Student: What is the target?

Tutor: It is a phage head-tail joining protein from Pseudonocardiaceae, or possibly one domain of it. The site spans a strand, one face of a helix and the adjoining loops.

Student: Here is the target sequence: MWWVVVEEQRGGGEARTWSVTETKPAGGDREHADEVARRLAFGHRPVHPASVEERKVLRVGEGYLVIATGRTGSGHFRVTLGETVAEPA

And here is the starting binder, a nanobody: QVQLQESGGGLVQAGGSLRLSCAASGRTISTLDMGWFRQAPGKEREFVATVFSDRGKIVYADFVKGRFTLSRDNAKNMVYLQMNSLKPEDTAVYYCGADDPEDFDFYNDPFAYWGQGTQVTVSS

The predicted pose of the binder on its target:
């Protein structure tokens, strides 16, 4: 099972933490998961900035680093792939 | 809100063909990412094929091996899955699904919207 994971800063002020904010199952096919990840890199609405005007989408390893710029600031998020690891018998 | 209704399932002999249809309402399909998953008894729902609306790319699961073709008819607001050279292991309930990337909400699900499914049974 492949998952697409979004990591970004959530919260405000001193409570801002880097966290997993979204997970999306993409099924058992790696190529499908790659395309879902690309769609999220271009389509995910990050916590910061709240209103995105421009994105710079960078391929980083097997995932994406997205630098988002809005009216009042900029932020970034990561989109990564993960495959479920089965527990030992 | 998107509503999906599958049709075209049934019983077919191995080596045969079926065409599944997914009628969408509430939205035009040209802006949706849409596809098919299937679920056999006692198994998890598995990916079959998806078309991504931003550039029209279609991804097929490896087990398809050119036997299935996903297509769209925007005028009829329909998505199709043409299934050829069917095998008994293709027996499953086939679900149509959709995401709206312009109104994307996280659902912790492969698609935000699902049909009720259509049964495909392939006998040897």

How should I read the results?

Tutor: Structures and effects on binding all come from a model, with nothing measured in the lab. Numbering runs sequentially along each chain, without an antibody scheme. Each candidate makes one change to the binder and is compared with the working design, the best so far.

Student: What does phenylalanine 52 to tyrosine do in CDR2?

Tutor: It underperforms badly in silico, so we keep the starting design. Phe52 lies against the target helix at His32, Glu35, Val36 and Arg39. Tyrosine hydrogen-bonds to His32 but loses Val36 and Arg39, and the binder's Thr50 loses its own bond to His32. The spot probably suits a plain phenyl ring too closely to accept an added hydroxyl.

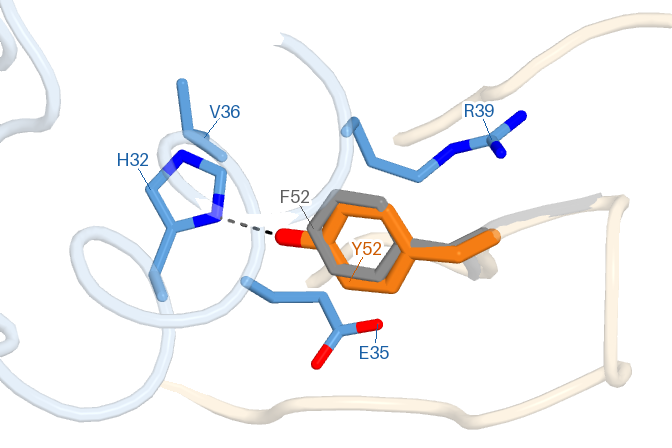
Phenylalanine 52 to tyrosine, with the old side chain gray, the new one orange, and target His32, Glu35, Val36 and Arg39 blue. Throughout, dashed lines are the polar contacts of just the one model drawn; the text counts only contacts that most of the models share.

Student: And phenylalanine 106 to arginine, in CDR3?

Tutor: This candidate outperforms the start in silico and becomes the working design. Phenylalanine rested on the target's Glu22, whereas arginine only grazes its Lys24. The gain seems to come next door, where the binder's Tyr107 now settles against target Glu22 and Leu40 and hydrogen-bonds to His44.

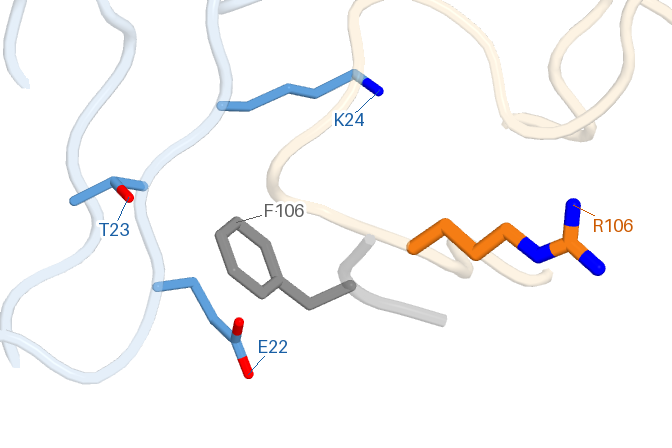
Phenylalanine 106 to arginine, with target Glu22, Thr23 and Lys24.

Student: What about aspartate 103 to glutamate, in the same loop?

Tutor: That is expected to hurt, and we leave it out. Asp103 forms a salt bridge with the target's Arg45; glutamate loses it and merely brushes Glu22. The binder's Phe104 also slips off target Lys24 and Arg39. The charge is unchanged, so side-chain length probably matters here.

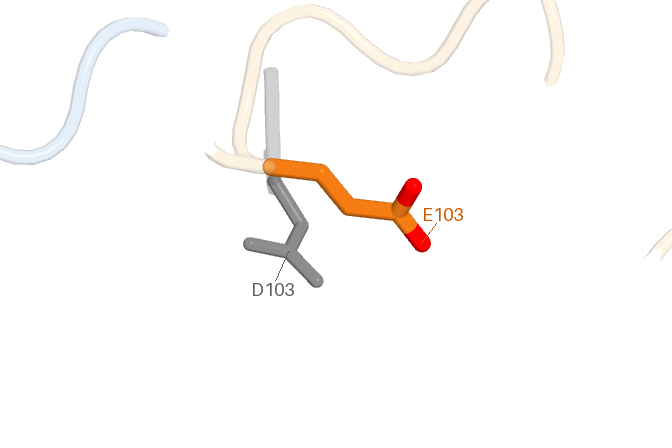
Aspartate 103 to glutamate, with the old binder laid onto the new pose and no target residue near enough to draw.

Student: How does tyrosine 107 to arginine fare?

Tutor: It underperforms in silico and is dropped. Tyrosine's packing on target Glu22 and Leu40 and its hydrogen bond to His44 give way to faint contact with Glu22 and Thr23. Arginine might seem a natural partner for Glu22, but no salt bridge appears, and a flexible charged chain probably covers Leu40 less well than a ring.

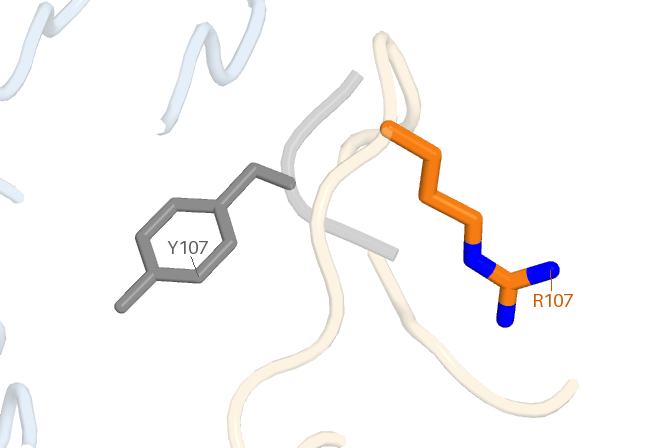
Tyrosine 107 to arginine, with the old binder laid onto the new pose and no target residue within drawing range.

Student: Suppose we change proline 101 to alanine, also in CDR3.

Tutor: The change is expected to hurt, so proline stays. Pro101 sits against the target's Arg39, while alanine hardly reaches Arg39 or Gly43. The binder's Tyr107 also leaves target Leu40. Proline may supply both a compact packing surface and a backbone restraint that shapes the loop.

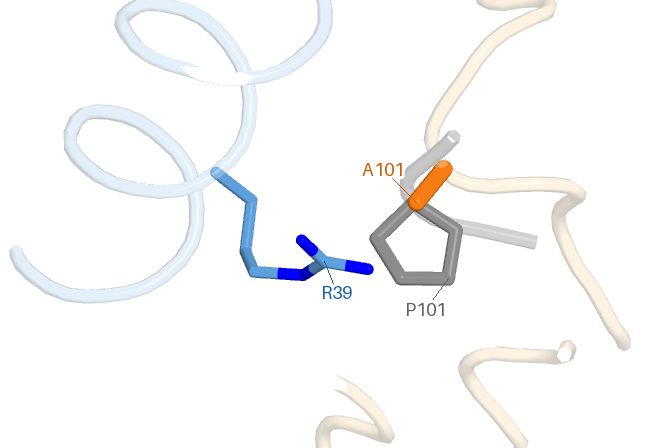
Proline 101 to alanine, with target Arg39.

Student: What happens with arginine 106 to glycine?

Tutor: Glycine underperforms in silico, and we retain arginine. In place of arginine's light touch on target Lys24, glycine makes a backbone hydrogen bond to Glu22. However, the binder's Tyr107 loses its hold on target Leu40 and His44. This suggests that position 106 matters mainly for how it places its neighbor.

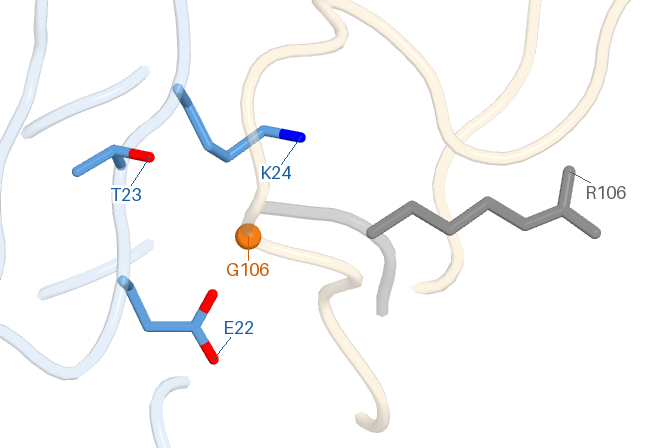
Arginine 106 to glycine, with the old binder laid onto the new pose, beside target Glu22, Thr23 and Lys24.

Student: And proline 110 to aspartate, further along CDR3?

Tutor: This is expected to hurt a great deal, so it is set aside. Both residues make a backbone hydrogen bond to target Lys24 and lie against Pro25. Elsewhere, the binder's Phe104 leaves Lys24 and its Tyr107 loses the bond to target His44. The local contacts don't explain the result, though proline's rigidity may support the loop.

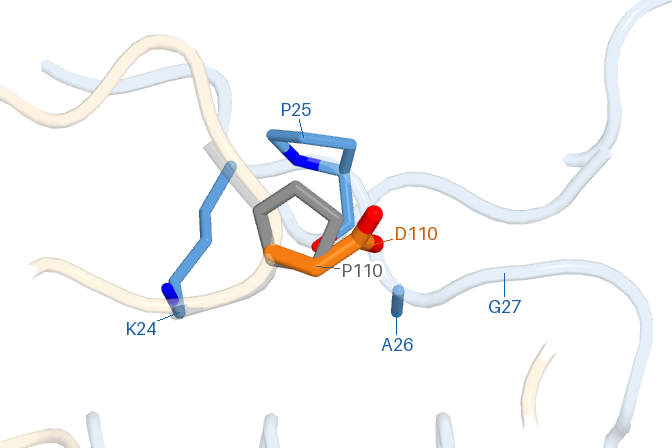
Proline 110 to aspartate, with target Lys24, Pro25, Ala26 and Gly27.

Student: What does phenylalanine 52 to tryptophan give?

Tutor: It underperforms by a wide margin in silico, and phenylalanine stays. Where Phe52 fitted against target His32, Glu35, Val36 and Arg39, this candidate has no reliable predicted placement, so there are no new contacts to read. The larger double ring plausibly crowds the helix.

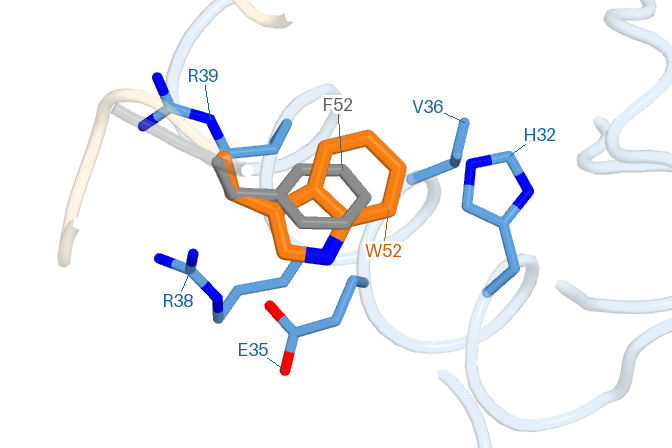
Phenylalanine 52 to tryptophan, with the variant laid onto the earlier pose, beside target His32, Glu35, Val36, Arg38 and Arg39.

Student: How about asparagine 108 to tyrosine, in CDR3?

Tutor: That is expected to help, and it joins Arg106 in the working design. Asparagine hydrogen-bonded to the target's Thr23, whereas tyrosine only skims Thr23 and Pro25. The binder's Phe104 also loses contact with target Lys24. These contacts don't account for the improvement; the ring may favor a useful loop shape, but that is a guess.

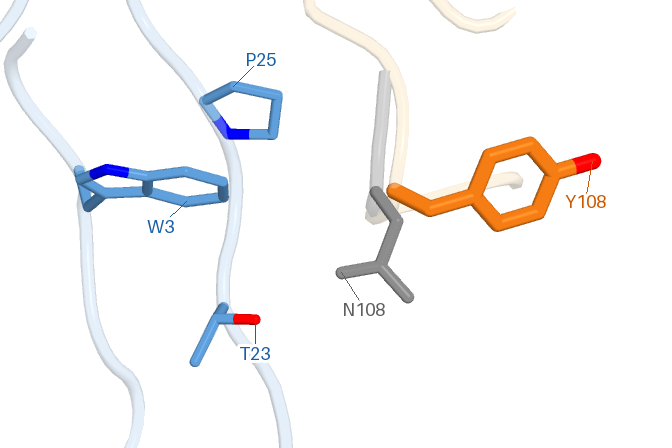
Asparagine 108 to tyrosine, with target Trp3, Thr23 and Pro25.

Student: What is the result of phenylalanine 52 to isoleucine?

Tutor: It underperforms severely in silico and is discarded. The model cannot dock this candidate with confidence. Isoleucine is hydrophobic, but its branched shape probably cannot replace a flat ring reaching from target His32 to Arg39. Taken with tyrosine and tryptophan, this suggests that neither aromatic nor greasy character is enough without the matching shape.

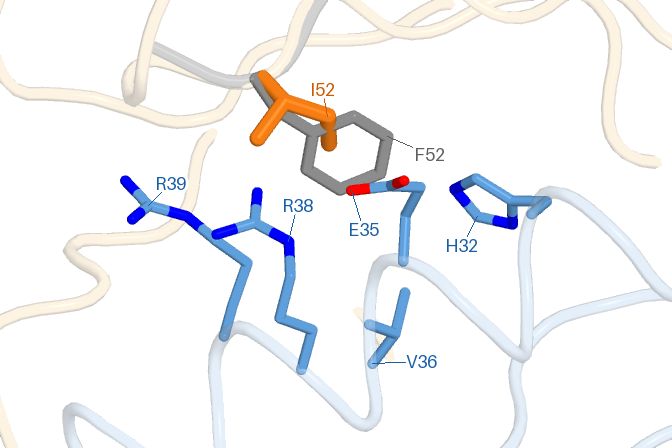
Phenylalanine 52 to isoleucine, with the variant laid onto the earlier pose, beside target His32, Glu35, Val36, Arg38 and Arg39.

Student: And proline 110 to asparagine?

Tutor: Asparagine is expected to hurt greatly, so we keep proline. The backbone bond to target Lys24 and the packing on Pro25 survive, but the binder's Asp103 loses target Arg45 and its Phe104 loses Arg39. Since neutral asparagine and charged aspartate both do poorly, the missing proline ring is a likelier cause than charge.

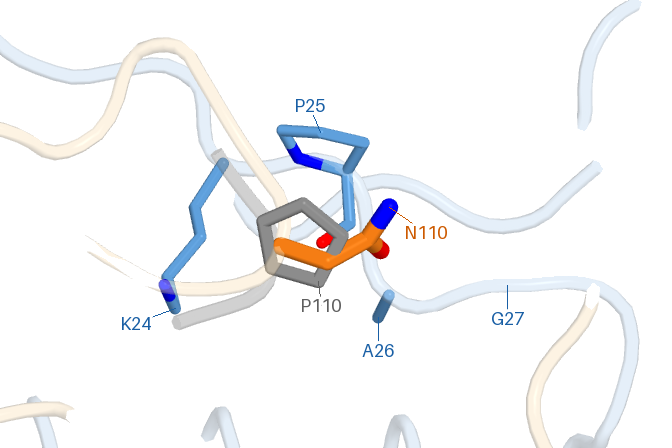
Proline 110 to asparagine, with target Lys24, Pro25, Ala26 and Gly27.

Student: What about its neighbor, aspartate 109 to tyrosine?

Tutor: In silico it underperforms heavily, and aspartate remains. Tyrosine spreads over target Met1, Pro25, Ala26 and Gly27, but the backbone hydrogen bond to Lys24 disappears. So do the links from binder Asp103 to target Arg45 and from binder Tyr107 to target His44. The bulky ring seems to gain surface by pulling the loop out of register.

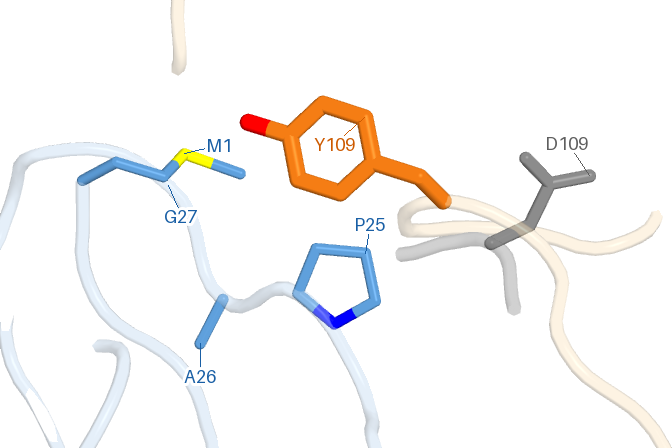
Aspartate 109 to tyrosine, with target Met1, Pro25, Ala26 and Gly27.

Student: How does phenylalanine 104 to glutamate turn out, in the middle of CDR3?

Tutor: It is expected to hurt substantially and is not kept. Phe104 covers target Arg39, Leu40 and Gly43, while glutamate finds no lasting contact. The binder's Asp103 and Tyr107 also lose target Arg45 and Leu40, respectively. Despite the arginine, this patch apparently needs a nonpolar face, which can lie along the arginine's hydrocarbon stem.

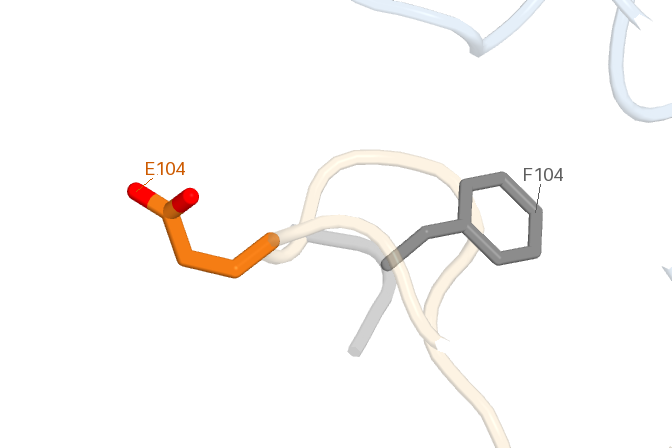
Phenylalanine 104 to glutamate, with the old binder laid onto the new pose and no target residue close enough to show.

Student: Then proline 101 to phenylalanine?

Tutor: This candidate underperforms sharply in silico, leaving the working design unchanged. Phenylalanine still rests on target Arg39, but the binder's Asp103 loses its salt bridge to target Arg45. In the binder, Lys65 also replaces Lys57 as the partner of target Glu31, suggesting a shifted pose. With both smaller and larger replacements losing ground, proline's geometry looks important.

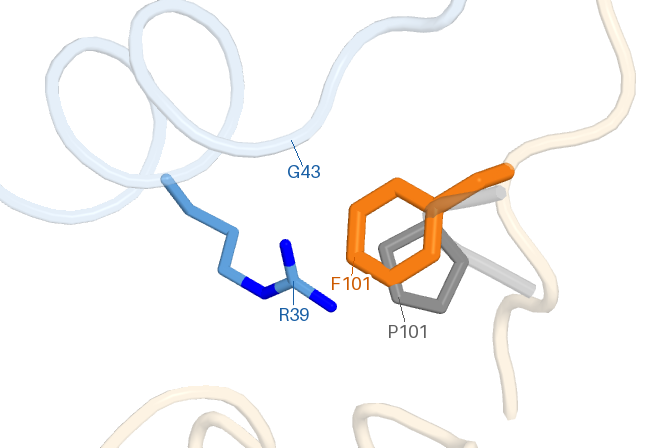
Proline 101 to phenylalanine, with the old binder laid onto the new pose, beside target Arg39 and Gly43.

Student: What does phenylalanine 104 to glutamine do?

Tutor: It is expected to hurt a lot, so Phe104 stays. Glutamine abandons target Arg39, Leu40 and Gly43 to lean on His44 and hydrogen-bond to the backbone of Arg45. The binder's Asp103 again loses its salt bridge. As with glutamate, a polar side chain seems unable to replace the ring's packing, even with a new hydrogen bond.

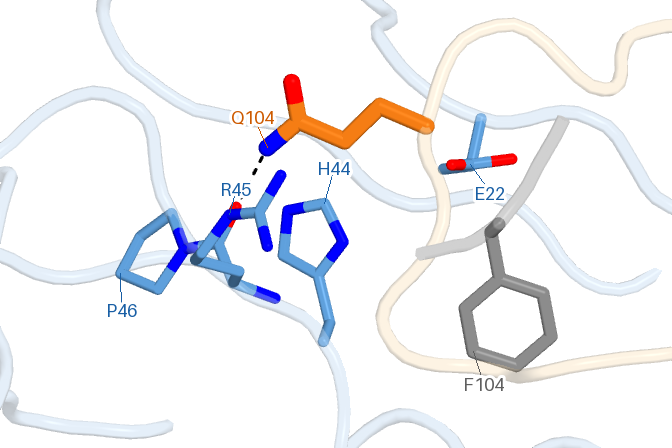
Phenylalanine 104 to glutamine, with the old binder laid onto the new pose, beside target Glu22, His44, Arg45 and Pro46.

Student: And tyrosine 107 to leucine?

Tutor: Leucine underperforms markedly in silico and is passed over. It lies against target Glu22 and Thr23, but gives up Leu40 and both the packing and the hydrogen bond at His44. Arginine missed those residues too, so spanning this patch probably takes tyrosine's broad ring and polar tip.

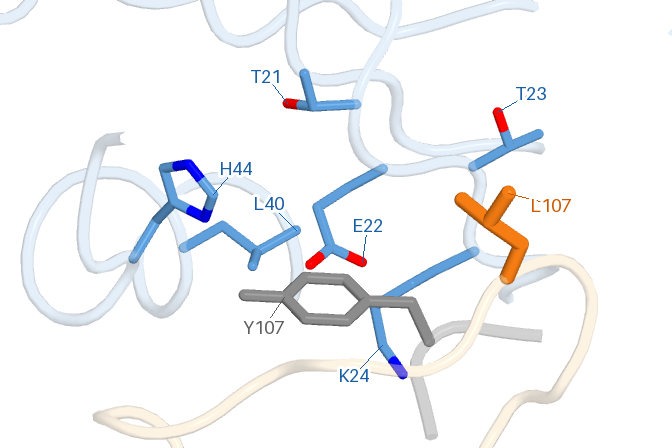
Tyrosine 107 to leucine, with target Thr21, Glu22, Thr23, Lys24, Leu40 and His44.

Student: What about tyrosine 108 to threonine?

Tutor: That is expected to hurt badly, and we keep tyrosine. Tyr108 lightly touches target Thr23 and Pro25; threonine brushes only Pro25. Meanwhile, the binder's Tyr107 comes off target Glu22 and Leu40, and its Arg106 approaches the like-charged target Arg10. Tyrosine ranks above both small polar residues here, perhaps because it helps organize the loop.

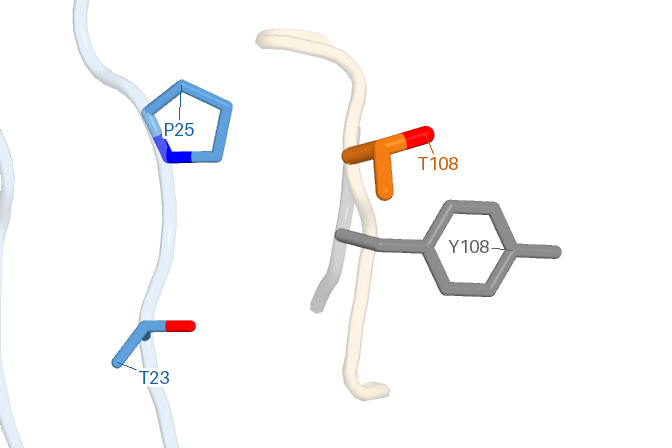
Tyrosine 108 to threonine, with target Thr23 and Pro25.

Student: Which design comes out best overall?

Tutor: The one carrying phenylalanine 106 to arginine and asparagine 108 to tyrosine. It outperforms the start in silico, and its interface is predicted with confidence.

Its sequence is: QVQLQESGGGLVQAGGSLRLSCAASGRTISTLDMGWFRQAPGKEREFVATVFSDRGKIVYADFVKGRFTLSRDNAKNMVYLQMNSLKPEDTAVYYCGADDPEDFDRYYDPFAYWGQGTQVTVSS

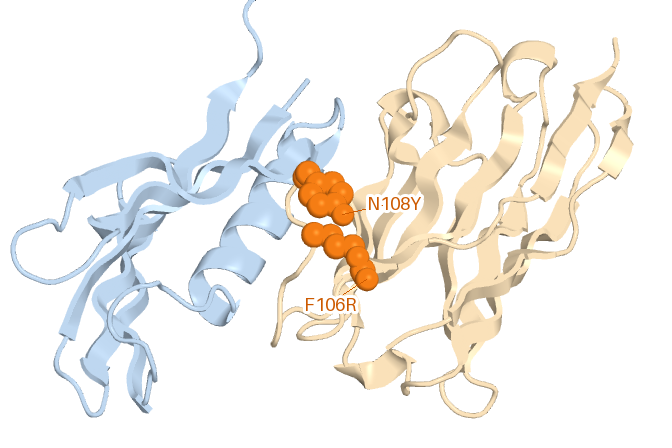
The final complex, with the target pale blue, the binder pale orange and the changed side chains, Arg106 and Tyr108, as orange spheres.

Student: So what does this target want from a binder?

Tutor: Along the target helix, the predictions favor phenylalanine at binder position 52, surrounded by complementary charges. The binder's Asp33 and Asp54 pair with target Arg39, Asp54 also with Arg38, and its Arg55 and Lys57 with target Glu35, although none of these is varied here.

In CDR3, they favor a short acid at 103 for target Arg45, a nonpolar ring at 104 over Arg39, Leu40 and Gly43, and tyrosine at 107 reaching Glu22, Leu40 and His44. They also favor prolines at 101 and 110, and aspartate at 109, whose backbone joins that of Pro110 in bonding to target Lys24. Arg106 and Tyr108 are preferred despite little direct contact, probably for their effect on the loop.

The predictions argue against reshaping Phe52, making position 104 polar, removing either proline or adding bulk at 109. Many weaker candidates also bring binder Asp54 near the like-charged target Glu35, a possible sign of a strained pose. Above all, avoid buying one new contact at the cost of those its neighbors already make.